Nanobody variants against a halobacterial DUF3006 protein

The site posed a problem of mixed chemistry: a helix with leucines set among charged side chains, next to strands and loops carrying both acidic and nonpolar groups. A binder had to cover the greasy surface without stranding the charges around it. The target was a DUF3006 domain-containing protein from Halobacteria, possibly one domain of it, and the binder was a nanobody. All structures and binding changes were computed predictions, unconfirmed by measurement.

Target sequence: MDGTYTGVIDRIEDGGIAVILLEENEQVIEQVDVPADRLPEPAQTDGGVLSVTFEEGEITSIEYRPDATRDRRESAQAKLDRLSEKLSDREE

Starting nanobody sequence: QVQLQESGGGLVQAGGSLRLSCAASGNILSLYAAGWYRQAPGKEREFVAGIAYGYTKYADSVKGRFTISRDNAKNTVYLQMNSLKPEDTAVYYCAAEPSESTEYYWGQGTQVTVSS

Residues were numbered sequentially along each chain, without an antibody numbering scheme. The starting nanobody, the initial lead, laid CDR2, CDR3 and part of its framework along the target helix spanning Arg72 to Glu85, while CDR1 reached the strands.

The first variant had arginine in place of Ser30 in CDR1, and predicted binding was essentially unchanged. Serine had only grazed the target's Asp10 and Leu21. Arginine formed a salt bridge with Glu23 and lay against Val28, but its approach to the target's positive Arg72 may have offset those gains.

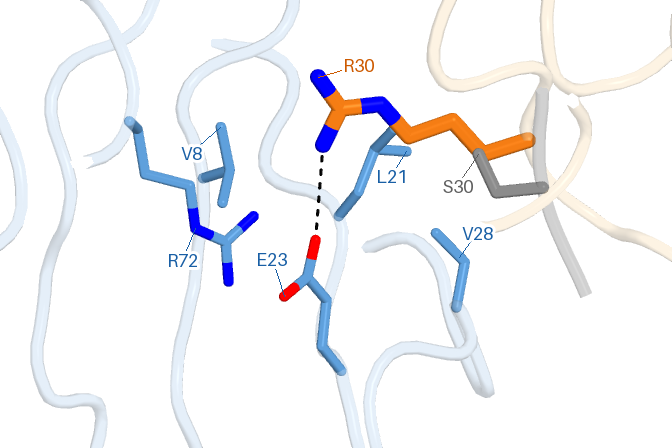
Arginine (orange) in place of Ser30 (gray, overlaid on the new pose), with target Val8, Leu21, Glu23, Val28 and Arg72 in blue. The close-ups each come from a single predicted structure, whose polar contacts are dashed; the text goes by what most predictions agree on, which may be fewer bonds.

Valine in place of Gly50, methionine in place of Ala52 and asparagine in place of Tyr53, all in CDR2, weakened predicted binding. The original residues had faced the target helix at Arg72, Ala76 and Leu80. No reliable pose emerged, so crowding by the larger side chains or loss of the aromatic ring remained conjecture.

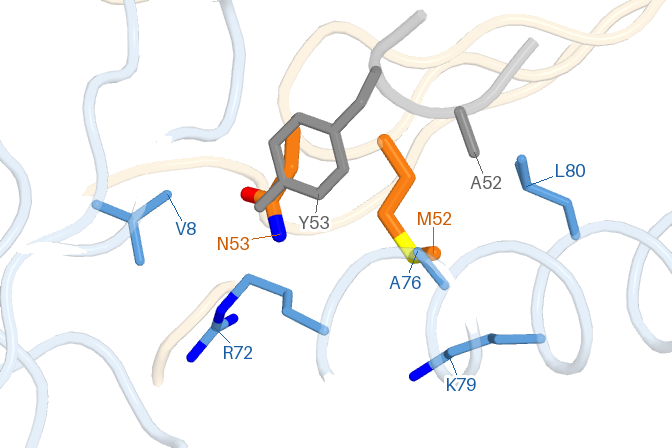
Asparagine in place of Tyr53 and methionine in place of Ala52, with target Arg72, Ala76, Lys79 and Leu80.

Threonine in place of Ser30, with arginine in place of Ser101 in CDR3, left predicted binding about level. Threonine merely brushed the target's Val28, and arginine found no lasting partner where serine had skimmed Lys79. The starting design remained the current lead.

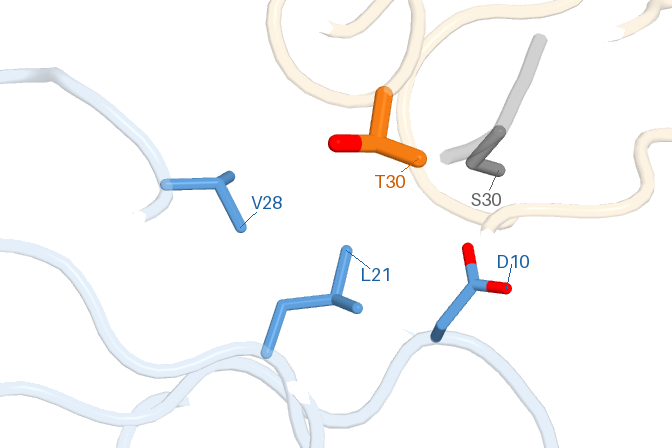
Threonine in place of Ser30, with target Asp10, Leu21 and Val28.

Next came valine in place of Ala33 in CDR1, aspartate in place of Tyr53 and tryptophan in place of Glu97 in CDR3. Predicted binding was stronger, and this became the current lead. In a shifted pose, valine met the target's Ala76 and Leu80, whereas alanine had touched Lys79. Aspartate traded ring packing for a salt bridge with Arg72. Tryptophan gave up glutamate's salt bridge to Lys79 but covered that lysine and Leu83, and the binder's Tyr32 gained hydrogen bonds to the helix backbone. Better nonpolar coverage plausibly helped, though no replacement was isolated.

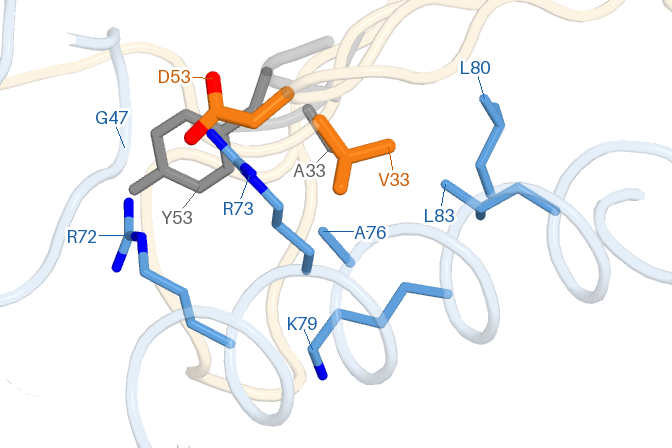
Aspartate in place of Tyr53 and valine in place of Ala33, with target Arg72, Ala76, Lys79 and Leu80.

Asparagine in place of Ser99 in CDR3 made no appreciable difference to predicted binding. Serine had lacked a steady partner, and asparagine only grazed the target's Glu26 and Gln27, while the binder's Glu100 came near the like-charged Glu26.

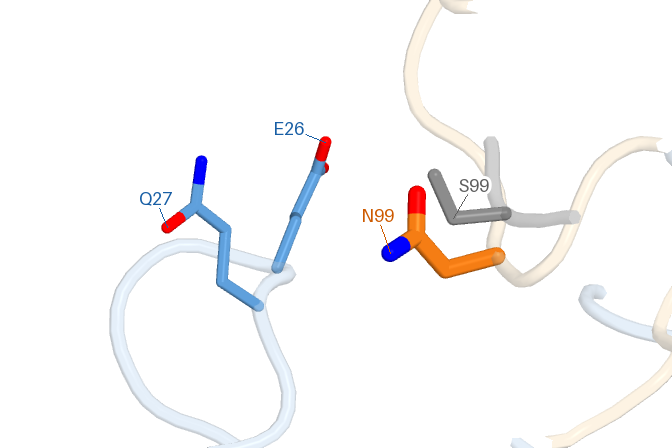
Asparagine in place of Ser99, with target Glu26 and Gln27.

With leucine in place of Ser30, predicted binding held steady. Like serine, leucine hardly reached the target's Asp10, a poor partner for a hydrocarbon side chain anyway. The binder's Asp53 switched its salt bridge from Arg72 to Arg73, and the current lead was retained.

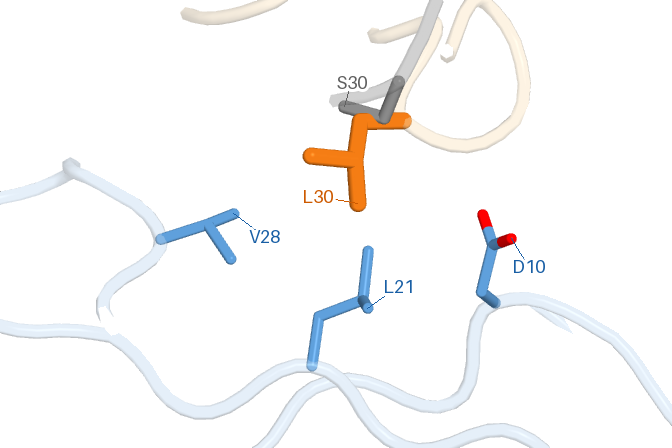
Leucine in place of Ser30, with target Asp10, Leu21 and Val28.

A variant with glutamine in place of Tyr32, serine in place of Val33 and arginine in place of Asp53 had weaker predicted binding. Its pose was too uncertain to interpret. The replacements removed the ring and branched side chain that had covered the target's Ala76, Lys79 and Leu80, and put a positive charge where aspartate had paired with Arg72. Any of these could have hurt.

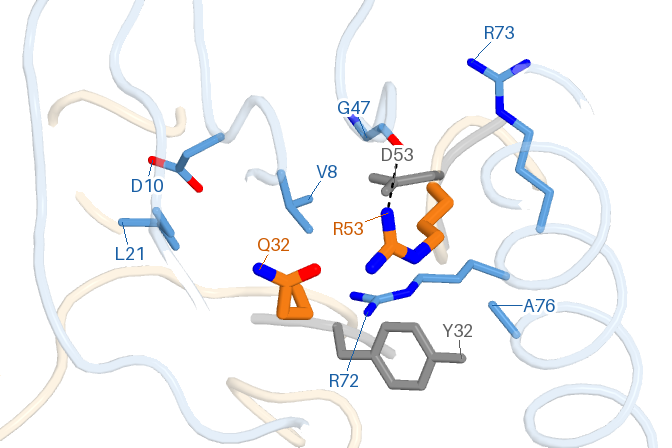
Arginine in place of Asp53 and glutamine in place of Tyr32, with target Arg72, Arg73 and Ala76.

Leucine in place of Ala52, glutamine in place of Trp97 and leucine in place of Tyr104 in CDR3 gave weaker predicted binding, without a trustworthy pose. Alanine had lightly touched the target's Ala76 and Leu80, and tyrosine had no steady contact in the current lead. Losing tryptophan's cover of Lys79 and Leu83 was one plausible cause, and crowding at binder position 52 another.

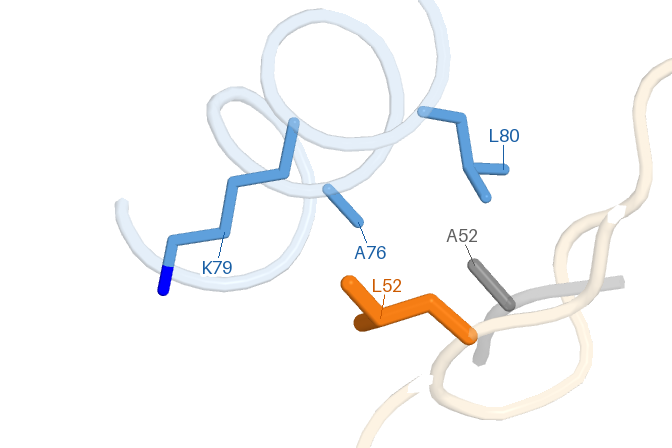
Leucine in place of Ala52, with target Ala76, Lys79 and Leu80.

Arginine in place of Ser30, together with valine in place of Pro98 in CDR3, made predicted binding much stronger, and this became the current lead. Where serine had made glancing contact, arginine lay against the target's Val8, formed a salt bridge with Asp10 and hydrogen-bonded to its backbone, although Arg72 remained close. Neither proline nor valine held a steady contact, but the binder's Ser99 and Ser101 now engaged Glu26, perhaps because removing proline freed the loop. The binder's Asp53 lost its salt bridge. Arginine alone had been neutral in the starting design, so the gain could not be assigned to it.

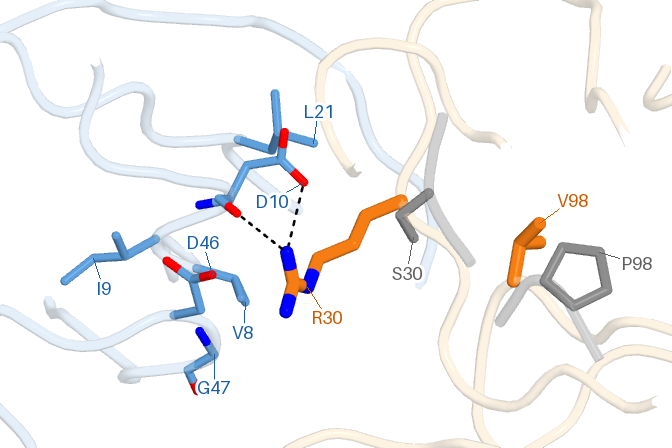
Arginine in place of Ser30 and valine in place of Pro98, with target Val8, Ile9, Asp10 and Leu21.

Predicted binding was stronger with serine in place of Tyr104, which was carried forward into the current lead. Tyrosine had by then rested against the target's Leu83, whereas serine made no stable contact, and the binder's Tyr37 lost its contact with Leu87. These losses did not explain the improvement.

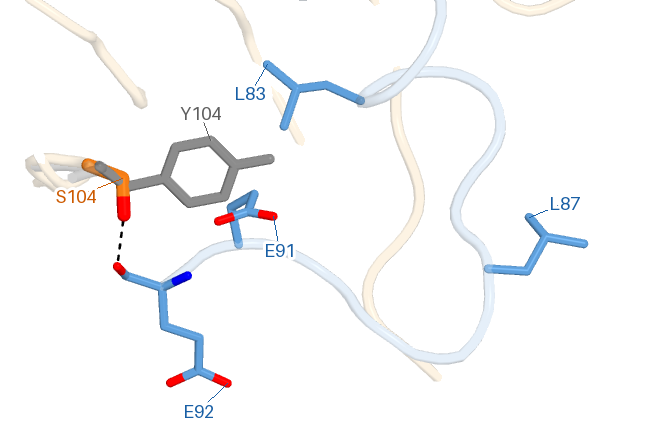
Serine in place of Tyr104, with target Leu83, Leu87, Glu91 and Glu92.

Glutamine in place of Arg30, tyrosine in place of Asp53 and aspartate in place of Glu100 in CDR3 weakened predicted binding sharply. Glutamine still touched the target's Val8 and hydrogen-bonded to Arg72, but lost arginine's bonds to Asp10. The shorter acid kept the salt bridge to Arg82 without glutamate's backbone hydrogen bonds to Glu26 and Lys79. Tyrosine spread over Asp46, Gly47, Arg73 and Ala76, far beyond aspartate's light touch, yet apparently could not make up for the lost polar bonds.

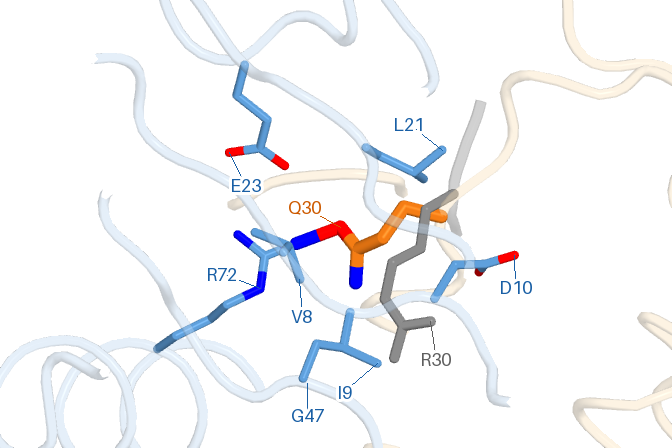
Glutamine in place of Arg30, with target Val8, Asp10, Leu21 and Arg72.

Methionine in place of Trp97 and tryptophan in place of Glu100 led to weaker predicted binding. Methionine kept the contact with the target's Lys79 but not Leu83. The new tryptophan leaned on Glu26 and Arg72 and could not reproduce the salt bridge to Arg82, while the binder's Ser99 let go of Glu26. Both nonpolar coverage and charge pairing may have suffered.

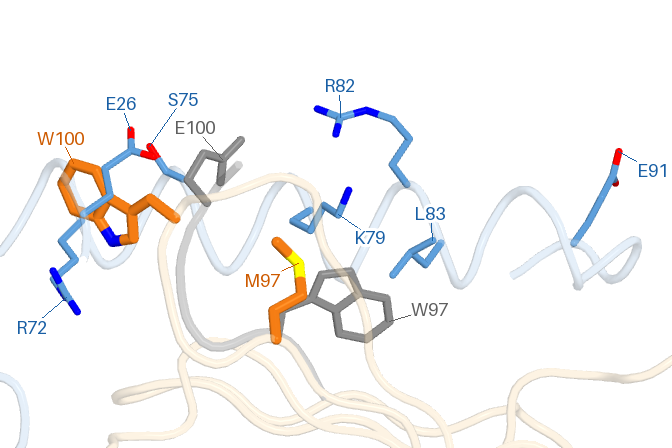
Tryptophan in place of Glu100 and methionine in place of Trp97, with target Glu26, Arg72, Lys79, Arg82 and Leu83.

For phenylalanine in place of Tyr32, alanine in place of Tyr55 in CDR2 and tyrosine in place of Ser99, predicted binding was weaker. Phenylalanine stayed on the target helix but, lacking a hydroxyl, made no hydrogen bond to the Ala76 backbone. Alanine surrendered most of tyrosine's contact with Gln77 and Leu80 and its hydrogen bond to Asp81. The new tyrosine exchanged serine's hydrogen bond to Glu26 for one to the Val28 backbone, which seemingly did not compensate.

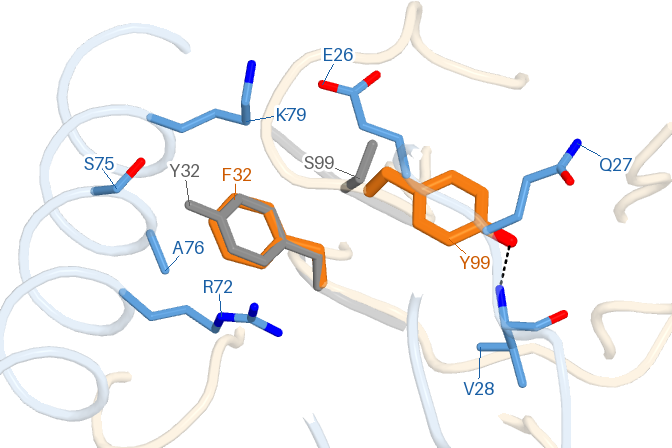
Phenylalanine in place of Tyr32 and tyrosine in place of Ser99, with target Glu26, Val28, Arg72, Ala76 and Lys79.

Threonine in place of Gly50, leucine in place of Ala52 and glycine in place of Ser104 left predicted binding far weaker. Threonine reached the target's Gln77 and Leu80, leucine extended beyond Ala76 to Arg72 and Arg73, and glycine just skimmed Leu83. However, the pose moved, and the binder's Ile28 and Arg30 lost strand contacts at Val28, Gln31 and Val8. Added bulk against the helix may have levered CDR1 out of position.

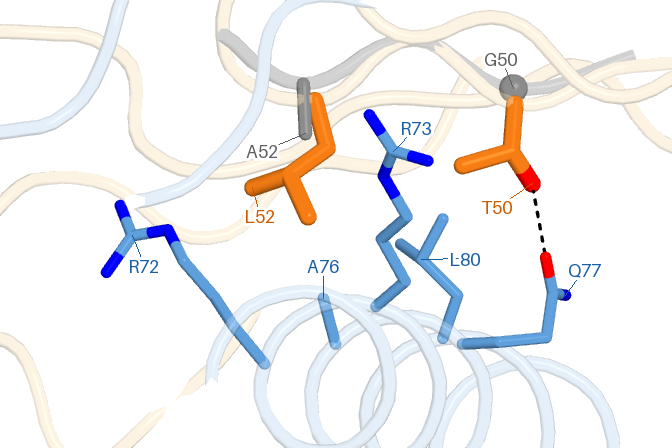
Leucine in place of Ala52 and threonine in place of Gly50, the old binder overlaid on the new pose, with target Arg72, Arg73, Ala76, Gln77 and Leu80.

On its own, tryptophan in place of Glu100 weakened predicted binding. The ring settled against the target's Arg72 and Ser75, abandoning the Arg82 salt bridge and the backbone hydrogen bonds to Glu26 and Lys79. Glutamate seemed better suited to linking the target's loop and helix. This replacement could also have accounted for the earlier decline alongside methionine at binder position 97.

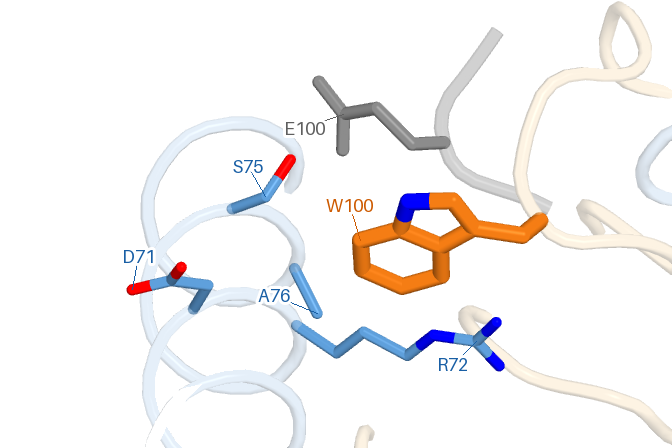
Tryptophan in place of Glu100, the old binder overlaid on the new pose, with target Asp71, Arg72, Ser75 and Ala76.

With tryptophan in place of Leu29 in CDR1 and arginine in place of Gly50, predicted binding was much weaker. Tryptophan pressed on the target's Leu21 and Val28, which leucine had only brushed, and arginine lay along Leu80 and paired with Asp81. The pose shifted, however, costing the binder's Ile28 its contacts with Val28 and Gln31, and Tyr32 its hydrogen bond to Ala76. The larger side chains probably displaced more than they added.

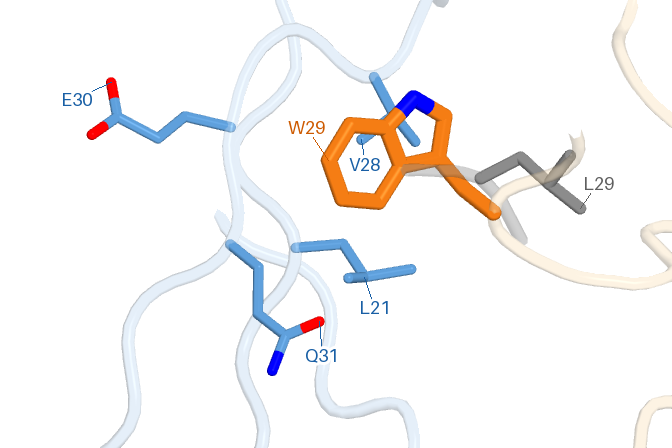
Tryptophan in place of Leu29, with target Leu21, Val28, Glu30 and Gln31.

Threonine in place of both Gly50 and Ser101 produced far weaker predicted binding. Thr101 kept a hydrogen bond to the target's Glu26 but lost the one from its own backbone. Thr50 made firmer contact with Leu80 than glycine had, while the binder's Phe47 and Lys57 lost that leucine and Tyr55 lost its packing against Asp81. Even a modest side chain appeared to push its neighbors off the helix.

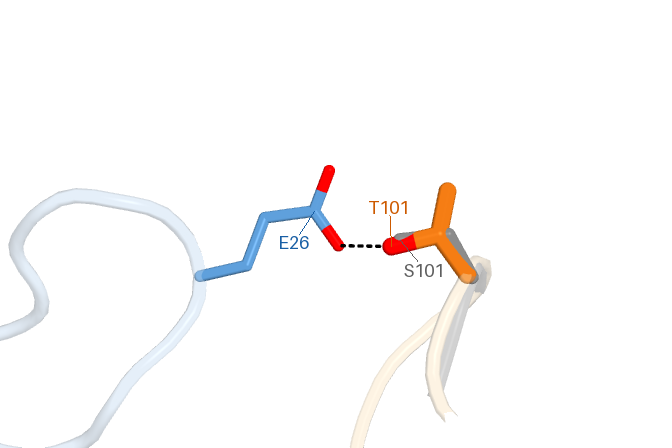
Threonine in place of Ser101, with target Glu26.

Threonine in place of Ser101 alone left predicted binding about the same, and the current lead stood. It preserved serine's hydrogen bonds to the target's Glu26 and added some packing there. This tolerance pointed to threonine at binder position 50 as the likely cause of the preceding decline.

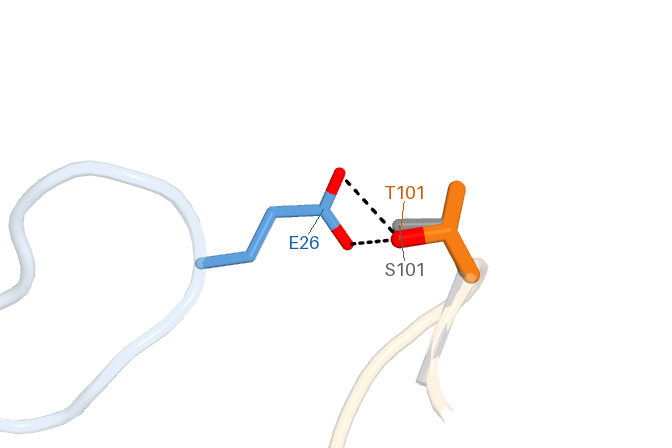
Threonine in place of Ser101 as the sole replacement, with target Glu26.

The best design overall carried Arg30, Val33, Asp53, Trp97, Val98 and Ser104. Its predicted binding was much stronger than that of the starting nanobody, and its interface was modelled with confidence.

Final nanobody sequence: QVQLQESGGGLVQAGGSLRLSCAASGNILRLYVAGWYRQAPGKEREFVAGIADGYTKYADSVKGRFTISRDNAKNTVYLQMNSLKPEDTAVYYCAAWVSESTESYWGQGTQVTVSS

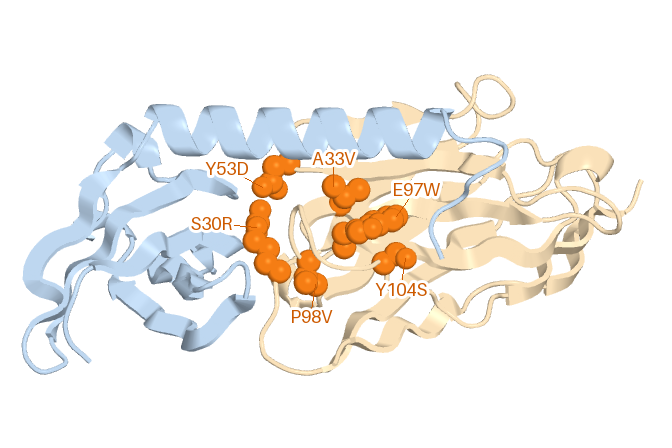
The whole final complex, with the target pale blue, the binder pale orange and side chains differing from the start as orange spheres.

The predictions favored a binder that covered the target helix from Ala76 to Leu83 with aromatic and nonpolar side chains: Tyr32, Val33, Phe47, Tyr55 and Trp97, with both tyrosines also forming hydrogen bonds. Around that core they favored complementary charges, with binder Arg30 at target Asp10, Lys57 at Asp81 and Glu85, and Glu100 at Arg82. The binder's Ile28 covered the strands at Leu21, Val28 and Gln31, and small hydroxyl residues at binder positions 99 and 101 suited the target's Glu26. Serine was preferred to tyrosine at binder position 104, for no evident reason. Much of this pattern rested on modelled contacts or combined replacements. The predictions argued against exchanging the binder's Glu100 for tryptophan and against enlarging its Gly50 or, less certainly, Ala52, where added contacts tended to come at the expense of the surrounding interface.